Nanobody substitutions against a TfoX N-terminal domain-containing protein

The target is a TfoX N-terminal domain-containing protein: MRAAISKQTGLAEKEMFGGIAFLLGGNMAVGVHGEDLIVRVPPADTEALLREPGARPFTLSGRPMSAGWLLVAPPGYATEAGLRVWVARGVAFASSLPKKTPKRKR

The starting nanobody binder, numbered sequentially along its chain, is: EVQLVESGGGLVKPGGSLRLSCAASGFPIFQRAMAWFRQAPGKEREFVSKISFFGFTSYADSVKGRFTISRDNAKNSLYLQMNSLRAEDTAVYYCARARGSSGPRPRIWGQGTLVTVSS

The two are predicted to dock like this:
């Protein structure tokens, strides 16, 4: 049924940024806000990825988030293959980050 | 033109199964979150299930473990597998293009397909 969820480490879906985010180990990998993807990528890759179709800096309250936070408009994921590339980028970056755990009593 | 057309409804006895289909046209289904809602006579339309374009699924508590939402992007279609049906599942089932995570009710709906669960 949902084998991918049962094998995850810290997988979660949460409301964030007026949308929905997919988290790995407490770190956002990808999300959706309206029709835009939110994708977290390595900060060093930000400038190059902003040249991709539909990509732009993610802004909150009129200010850009730090490097590595992108929005991708529908032209940037017009094909299923294009969507998978963006998801893979976000998943790879989130997987590279230290896991965020709530306080644990044990 | 954006259209959603549901099918697969019918009469089924309690404990039975049905599979609903929703054919989408006018947009690629993988680019949108999609949902099923239902409306029983005399009641407001209520949420049943949602699938994001990432494949994350969610369900109303009343159907968890019995219903499974899925999609086939190549056929541009959304599905609802309904198992262990109960009389309270009787309703018109609607396919919908969901708005974001916490948005208002969807604005794009199909015409519905009737499911009747009765002895």
């Amino acid at each position: 049924m949902r084998a991918a969820i049962s094998k995850q480490t810290g997988l979660a879906e949460k409301e964030m940024f007026g949308g929905i985010a997919f988290l790995l180990g407490g770190n956002m990998a990808v999300g959706v806000h309206g029709e835009d993807l939110i994708v977290r990528v390595p900060p060093a890759d930000t400038e190059a990825l902003l040249r991709e179709p539909g990509a732009r800096p993610f802004t909150l309250s009129g200010r850009p988030m730090s490097a590595g936070w992108l929005l991708v408009a529908p032209p940037g994921y017009a094909t299923e293959a294009g969507l998978r590339v963006w998801v893979a980028r976000g998943v790879a970056f989130a997987s590279s980050l230290p896991k965020k755990t709530p306080k644990r009593k044990r | 033109e954006v259209q959603l057309v549901e099918s697969g409804g019918g009469l089924v006895k309690p404990g039975g199964s049905l599979r609903l289909s929703c054919a989408a046209s006018g947009f690629p289904i993988f680019q949108r979150a999609m949902a099923w809602f239902r409306q029983a006579p005399g009641k407001e339309r209520e949420f049943v299930s949602k699938i994001s374009f990432f494949g994350f699924t969610s369900y109303a508590d009343s159907v968890k473990g019995r219903f499974t939402i899925s999609r086939d992007n190549a056929k541009n279609s959304l599905y609802l597998q309904m198992n262990s049906l109960r009389a309270e599942d009787t309703a018109v089932y609607y396919c919908a293009r969901a708005r974001g995570s916490s948005g208002p009710r969807p604005r794009i709906w199909g015409q519905g397909t009737l499911v009747t669960v009765s002895s």

All structures and binding outcomes here are computed predictions, not measurements.

With glutamine 31 to valine in CDR1 and threonine 57 to aspartate in CDR2, the binder likely ranks below the starting design, which remains the current lead. Binder Gln31 rests against target Tyr77 and hydrogen bonds to its backbone, while binder Thr57 only grazes target Arg2. A valine side chain cannot make that bond, a plausible cost, but the variant has no reliable placement to confirm it.

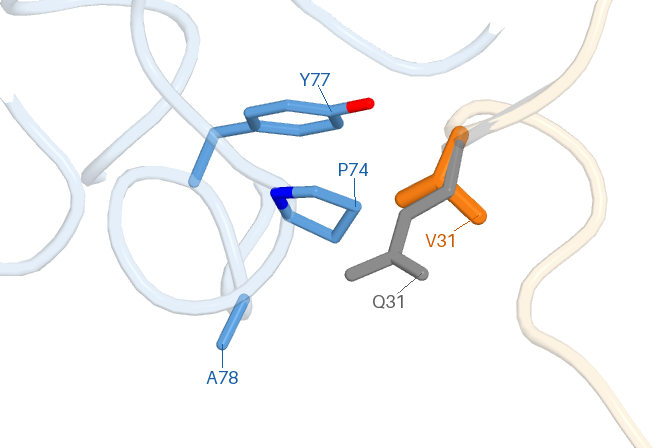
Glutamine 31 to valine is overlaid on the earlier pose near target Tyr77 and Ala78, with the old side chain gray, the new one orange and target residues blue. Here and below, any dashes link polar atoms that lie close in one sampled model; the discussion ignores those that don't recur across predictions.

The next round combines phenylalanine 56 to valine, threonine 57 to isoleucine and serine 101 to glycine, and predicted binding is about the same as the current lead's. Binder Val56 keeps target Phe22 but loses Glu13, and Gly101 in CDR3 loosens contact with target Gly19 and Ile20. In return, binder Ile57, Phe54 and Ser102 settle against target Arg2, Ile5 and Glu15, respectively. These changes may cancel out, and none is kept.

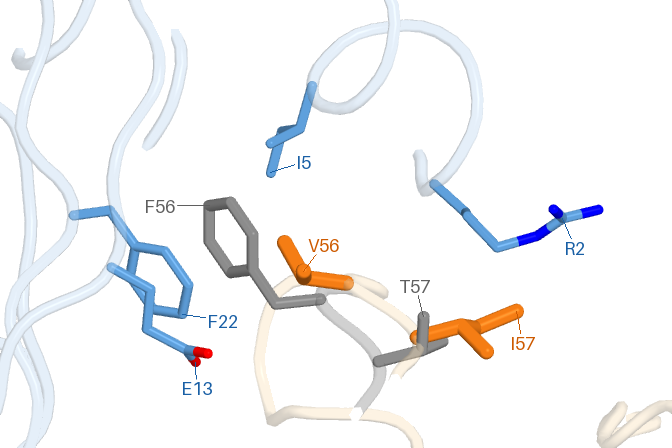
Phenylalanine 56 to valine and threonine 57 to isoleucine appear with target Arg2, Ile5, Glu13 and Phe22.

Changing phenylalanine 30 to asparagine, threonine 57 to glutamate and serine 101 to leucine is a predicted loss for binding. Binder Phe30 lies across target Ala78, Thr79 and Glu80, a surface that a small polar asparagine would probably cover poorly. No dependable pose emerges, so the cause stays open.

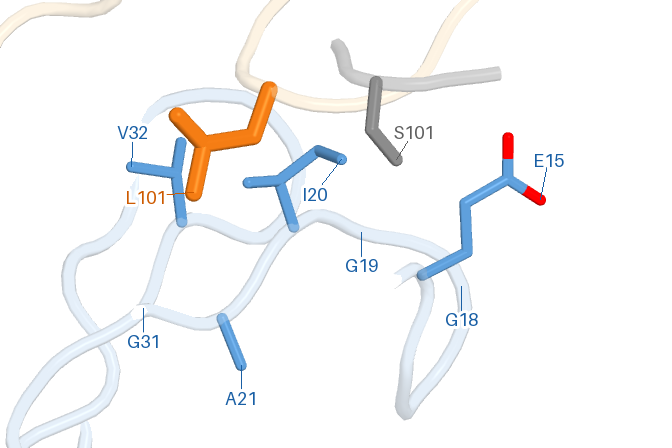
Serine 101 to leucine is overlaid on the earlier pose near target Gly19, Ile20 and Val32.

With arginine 32 to tyrosine, phenylalanine 54 to asparagine, threonine 57 to glutamate and serine 101 to leucine, the binder is expected to bind less tightly. It gives up the charge that pairs Arg32 with target Glu35, and the Phe54 ring that sits against target Val30, Gly31, Val32 and Val87. Either could matter, though the variant's own contacts are uncertain.

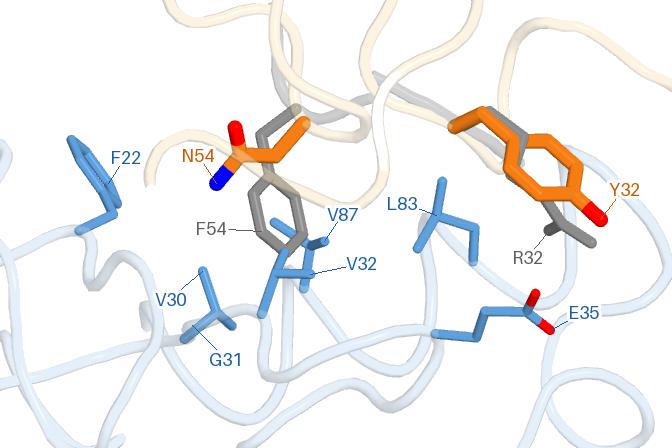
Phenylalanine 54 to asparagine and arginine 32 to tyrosine are overlaid on the earlier pose near target Val30, Val32, Glu35 and Val87.

Combining arginine 32 to tyrosine, phenylalanine 54 to tryptophan and phenylalanine 56 to threonine likely puts the binder below the current lead. Again tyrosine cannot form the salt bridge. Tryptophan may crowd the target's valines, and threonine offers target Phe22 less nonpolar surface, but these are inferences without a trustworthy pose.

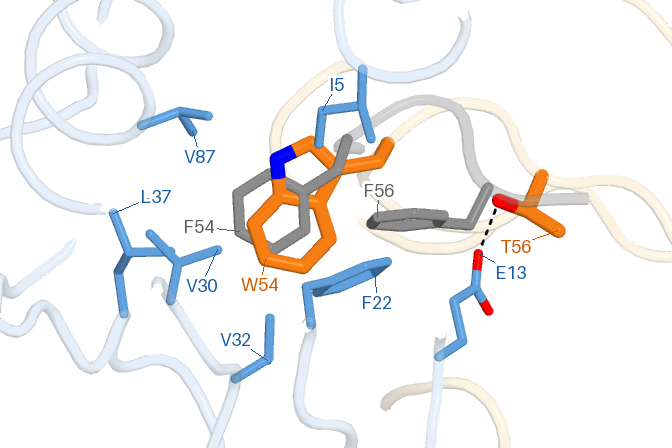
Phenylalanine 54 to tryptophan and phenylalanine 56 to threonine appear with target Phe22, Val30, Val32 and Val87.

As for phenylalanine 53 to methionine alone, the modelled binder holds the target more tightly. Met53 in CDR2 keeps the ring's contacts with target Val32, Leu37 and Leu83 and adds Tyr77, suggesting that a flexible nonpolar chain fits this patch better. Binder Arg32 loses its packing against target Glu35 but retains the salt bridge. This becomes the current lead.

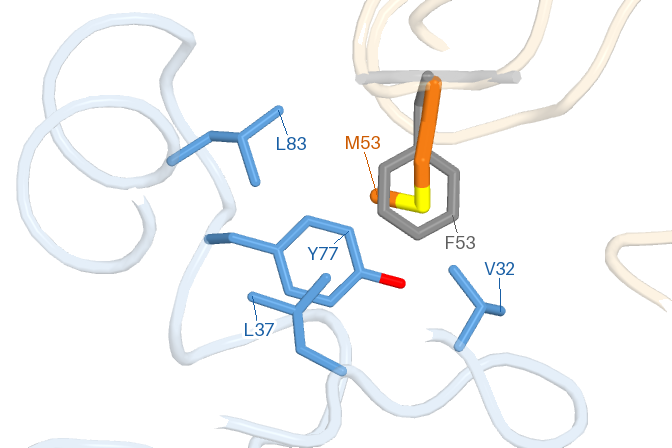
Phenylalanine 53 to methionine appears with target Val32, Leu37, Tyr77 and Leu83.

Together, arginine 32 to aspartate, serine 52 to glycine and serine 101 to valine are a computed loss for binding. Aspartate puts a negative charge where the binder paired with target Glu35, so repulsion is plausible. The other substitutions alter binder residues beside target Phe22 and Ile20, and the variant cannot be placed reliably.

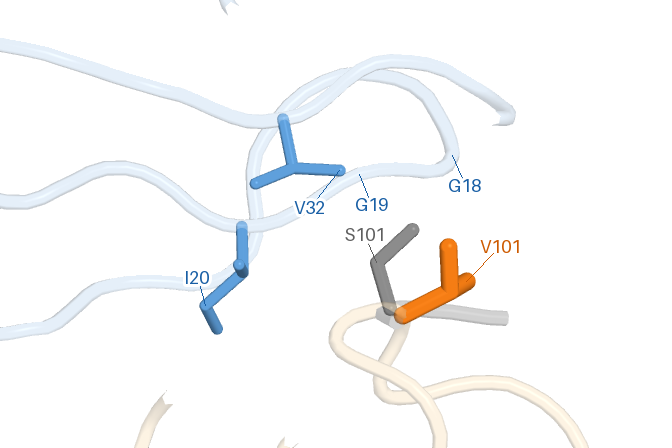
Serine 101 to valine appears with target Gly19, Ile20 and Val32.

With serine 52 to threonine, threonine 57 to isoleucine, glycine 100 to methionine and serine 101 to glycine, tighter binding is expected. Binder Thr52 now presses against target Phe22, which serine only brushed, and binder Met100 reaches target Phe22 and Val32. The binder's Ile57 makes no lasting contact, and its Gly101 eases off target Ile20. As the pose shifts, binder Gln31 loses a backbone bond to target Ala78 and binder Met53 leaves target Val32. Added nonpolar contact may outweigh those losses, and all four substitutions carry forward.

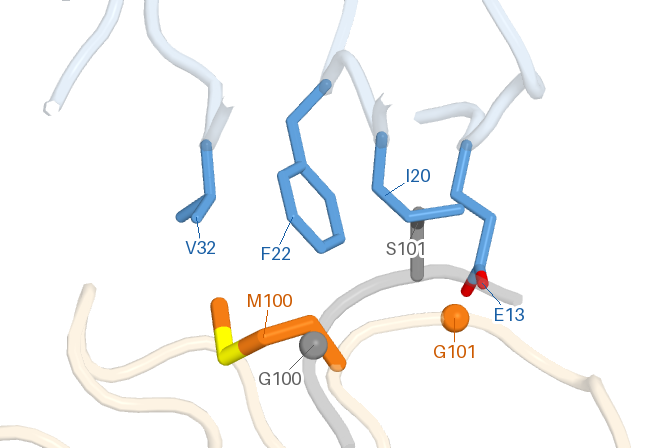
Serine 101 to glycine and glycine 100 to methionine appear near target Ile20, Phe22 and Val32, with the old binder overlaid on the new pose.

With phenylalanine 54 to tyrosine, the binder likely ranks far below the current lead. The ring keeps its target neighbors Phe22, Val30, Gly31, Val32, Leu37 and Val87, and gains a hydrogen bond to the Gly31 backbone. Binder Lys50 also pairs with target Glu13. These contacts do not explain the drop, but burying a hydroxyl in so greasy a site may cost more than the bond repays.

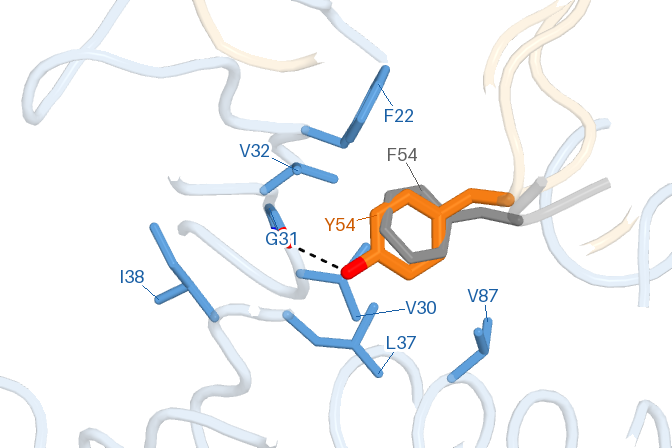
Phenylalanine 54 to tyrosine appears with target Phe22, Val30, Gly31, Leu37 and Val87.

For phenylalanine 56 to valine plus methionine 100 to phenylalanine, the prediction is looser binding. Binder Phe56 touched target Ile5, Leu11, Phe22 and Val30, whereas valine keeps only Phe22. Binder Phe100 keeps target Val32 but trades Phe22 for Gly19 and Ile20. Thinner coverage around target Phe22 may be responsible, although binder Arg32 and Met53 regain some packing.

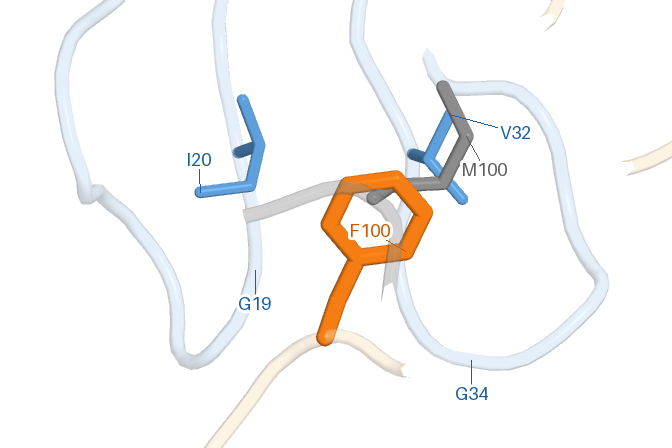
Methionine 100 to phenylalanine appears near target Gly19, Ile20 and Val32, with the old binder overlaid on the new pose.

The round with threonine 52 to asparagine, methionine 53 to glutamate and phenylalanine 56 to methionine is a large predicted loss. All three original residues touch nonpolar target side chains. A charge where Met53 meets target Leu37, Tyr77 and Leu83 looks especially costly, but that substitution is not isolated and the new pose is unresolved.

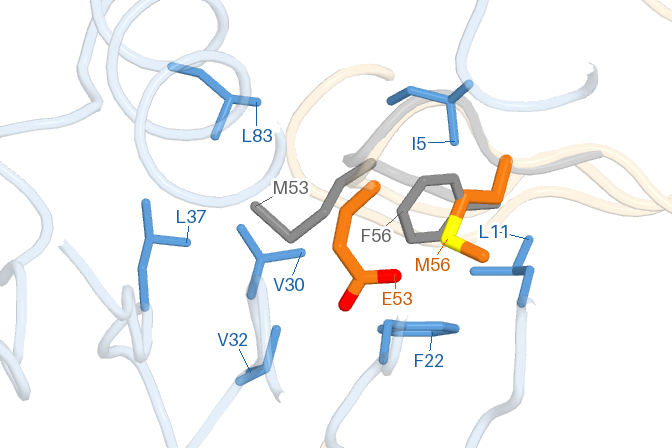
Methionine 53 to glutamate and phenylalanine 56 to methionine are overlaid on the earlier pose near target Leu11, Phe22, Leu37 and Leu83.

With glycine 55 to aspartate and alanine 98 to isoleucine, the binder is expected to bind more tightly. Neither position had a stable target contact, and Ile98 still has none, but Asp55 forms a salt bridge with target Arg2. In the shifted pose, binder Lys50 pairs with target Glu13, while binder Met53 trades target Leu37, Tyr77 and Leu83 for Val32. The charge pairs may explain the gain, and both substitutions join the current lead.

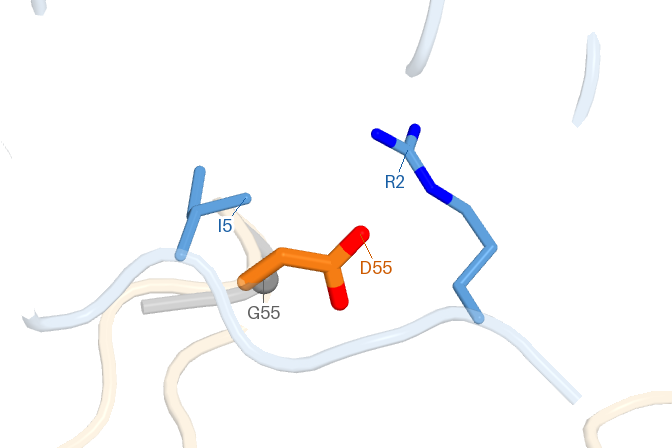
Glycine 55 to aspartate appears with target Arg2 and Ile5.

A variant with alanine 33 to valine, aspartate 55 to glycine, phenylalanine 56 to isoleucine and isoleucine 98 to alanine likely ranks below the current lead. The pose moves, the bridge to target Arg2 disappears, and binder Phe30 and Met100 lose target Leu83 and Phe22, respectively. Binder Ile56 trades target Val30 for Ile5 and Ser6, while binder positions 33 and 98 stay off the interface. Undoing the previous round may be the main cost.

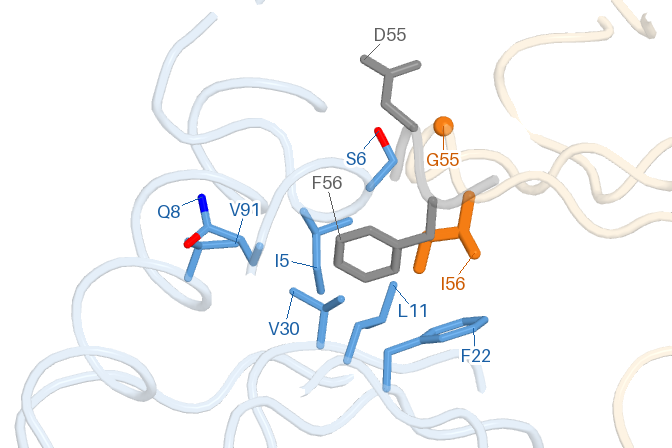
Phenylalanine 56 to isoleucine and aspartate 55 to glycine appear with target Ile5, Ser6, Leu11 and Phe22.

As for phenylalanine 56 to valine, proline 104 to serine and arginine 107 to aspartate, the computed result is tighter binding. Binder Val56 keeps target Leu11 and Phe22 but drops Val30. In CDR3, Ser104 gives up proline's contacts with target Gly34 and Glu35, and position 107 has no stable contact before or after. The pose shifts, returning binder Met53 from target Val32 to Leu37, Tyr77 and Leu83, while binder Arg32 loses its salt bridge and Met100 leaves target Phe22. Reseating Met53 may help, but the contacts give no clear explanation. All three substitutions are kept.

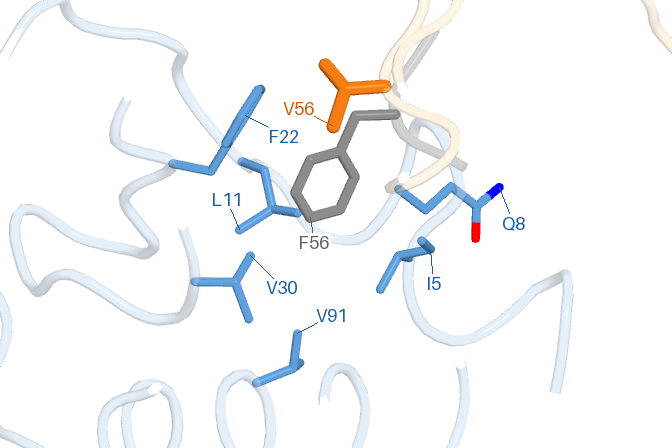
Phenylalanine 56 to valine appears with target Leu11, Phe22 and Val30.

Methionine 100 to asparagine alone is a predicted loss for binding. Methionine spans target Val32 and Glu35, whereas asparagine meets only target Gly34. The shorter, polar side chain probably cannot replace the nonpolar contact with Val32.

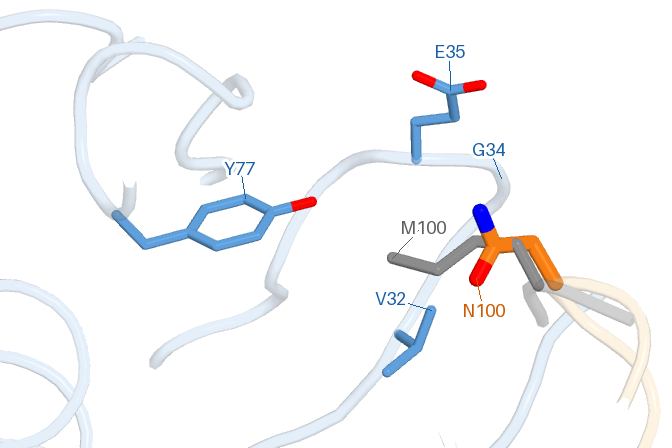
Methionine 100 to asparagine appears with target Val32, Gly34 and Glu35.

With phenylalanine 30 to tryptophan and glycine 101 to tyrosine, weaker binding is expected. Binder Trp30 covers the same target residues as phenylalanine: Ala78, Thr79, Glu80 and Leu83. Binder Tyr101 leans on target Gly34, which glycine only skimmed. The added bulk may drive the accompanying pose shift, in which binder Gln31 loses the current lead's bond to the target Ala78 backbone.

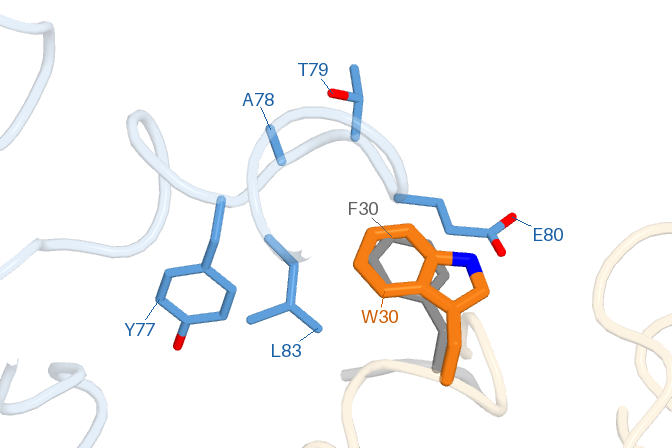
Phenylalanine 30 to tryptophan appears with target Ala78, Thr79, Glu80 and Leu83.

With phenylalanine 54 to methionine, methionine 100 to lysine, glycine 101 to tryptophan and serine 102 to leucine, the binder likely ranks far below the current lead. The substitutions remove a well-surrounded ring, put a charge near target Val32 and enlarge two CDR3 residues that lightly touched target Ile20. Any of these could hurt, and no credible pose separates them.

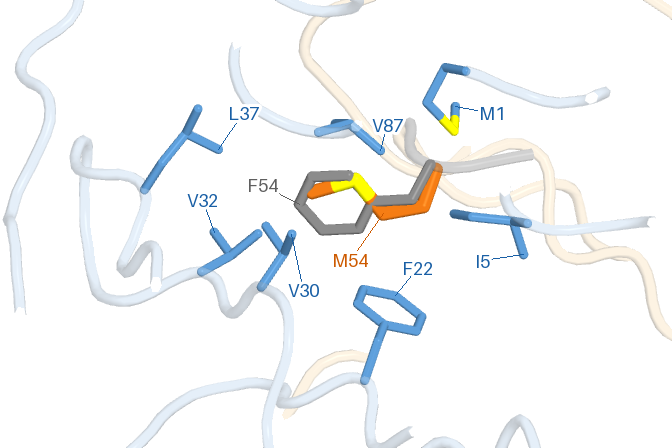
Phenylalanine 54 to methionine appears with target Phe22, Val30, Val32, Leu37 and Val87.

For phenylalanine 54 to methionine, isoleucine 57 to proline, glycine 101 to glutamate and glycine 103 to tyrosine, modelled binding is looser. Binder Glu101 hydrogen bonds to the target Gly34 backbone, Tyr103 lies against target Glu13, Glu15 and Ile20, and Pro57 grazes target Lys7. However, in the shifted pose binder Met54 gains target Leu11 but loses Gly31, Val32 and Leu37, and binder Met53 loses target Leu37 and Tyr77. The new CDR3 contacts apparently cannot offset poorer nonpolar packing.

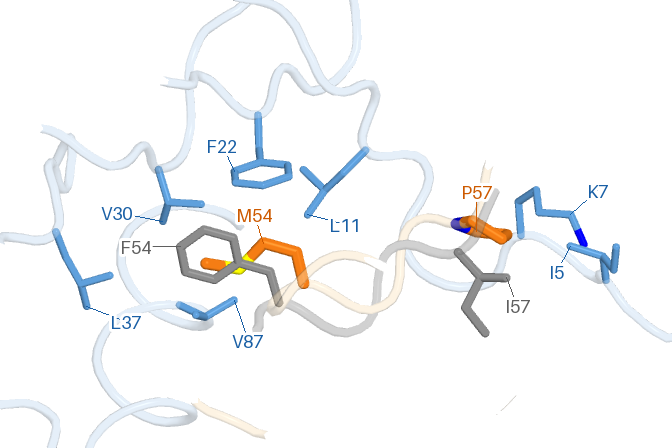
Phenylalanine 54 to methionine and isoleucine 57 to proline appear with target Lys7, Leu11, Phe22, Val30 and Val87.

The best design overall comes from the round that introduces Val56, Ser104 and Asp107 together, and it is predicted to bind far better than the start: EVQLVESGGGLVKPGGSLRLSCAASGFPIFQRAMAWFRQAPGKEREFVSKITMFDVISYADSVKGRFTISRDNAKNSLYLQMNSLRAEDTAVYYCARIRMGSGSRPDIWGQGTLVTVSS

It also carries Thr52, Met53, Asp55, Ile57, Ile98, Met100 and Gly101 from earlier rounds.

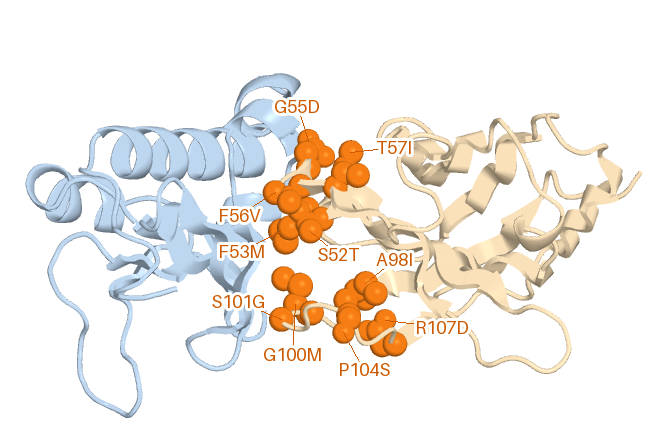
The whole final complex shows the target in pale blue and the binder in pale orange, with side chains that differ from the start as orange spheres.

The predictions favor a binder that covers the target's nonpolar surface around Phe22, Val30, Val32, Leu37, Leu83 and Val87. That means phenylalanine at binder position 54 and flexible, nonpolar methionines at 53 and 100, each supported by a single substitution. Binder Thr52 and Val56 add contact with target Phe22, though valine at 56 appears in improved, unchanged and poorer variants, so its own value is unsettled.

Around that patch, the favored design lays Phe30 across target Ala78 to Glu80 and hydrogen bonds Gln31 to the target Tyr77 and Ala78 backbone. It also bonds framework Asn73 to target Glu80 and pairs Lys50 with target Glu13. The predictions argue most clearly against tyrosine at binder position 54, despite its extra hydrogen bond, and against asparagine at 100. Charge at 53 or 100 and anything bulky at 101 also look unfavorable, though that evidence comes only from combined substitutions.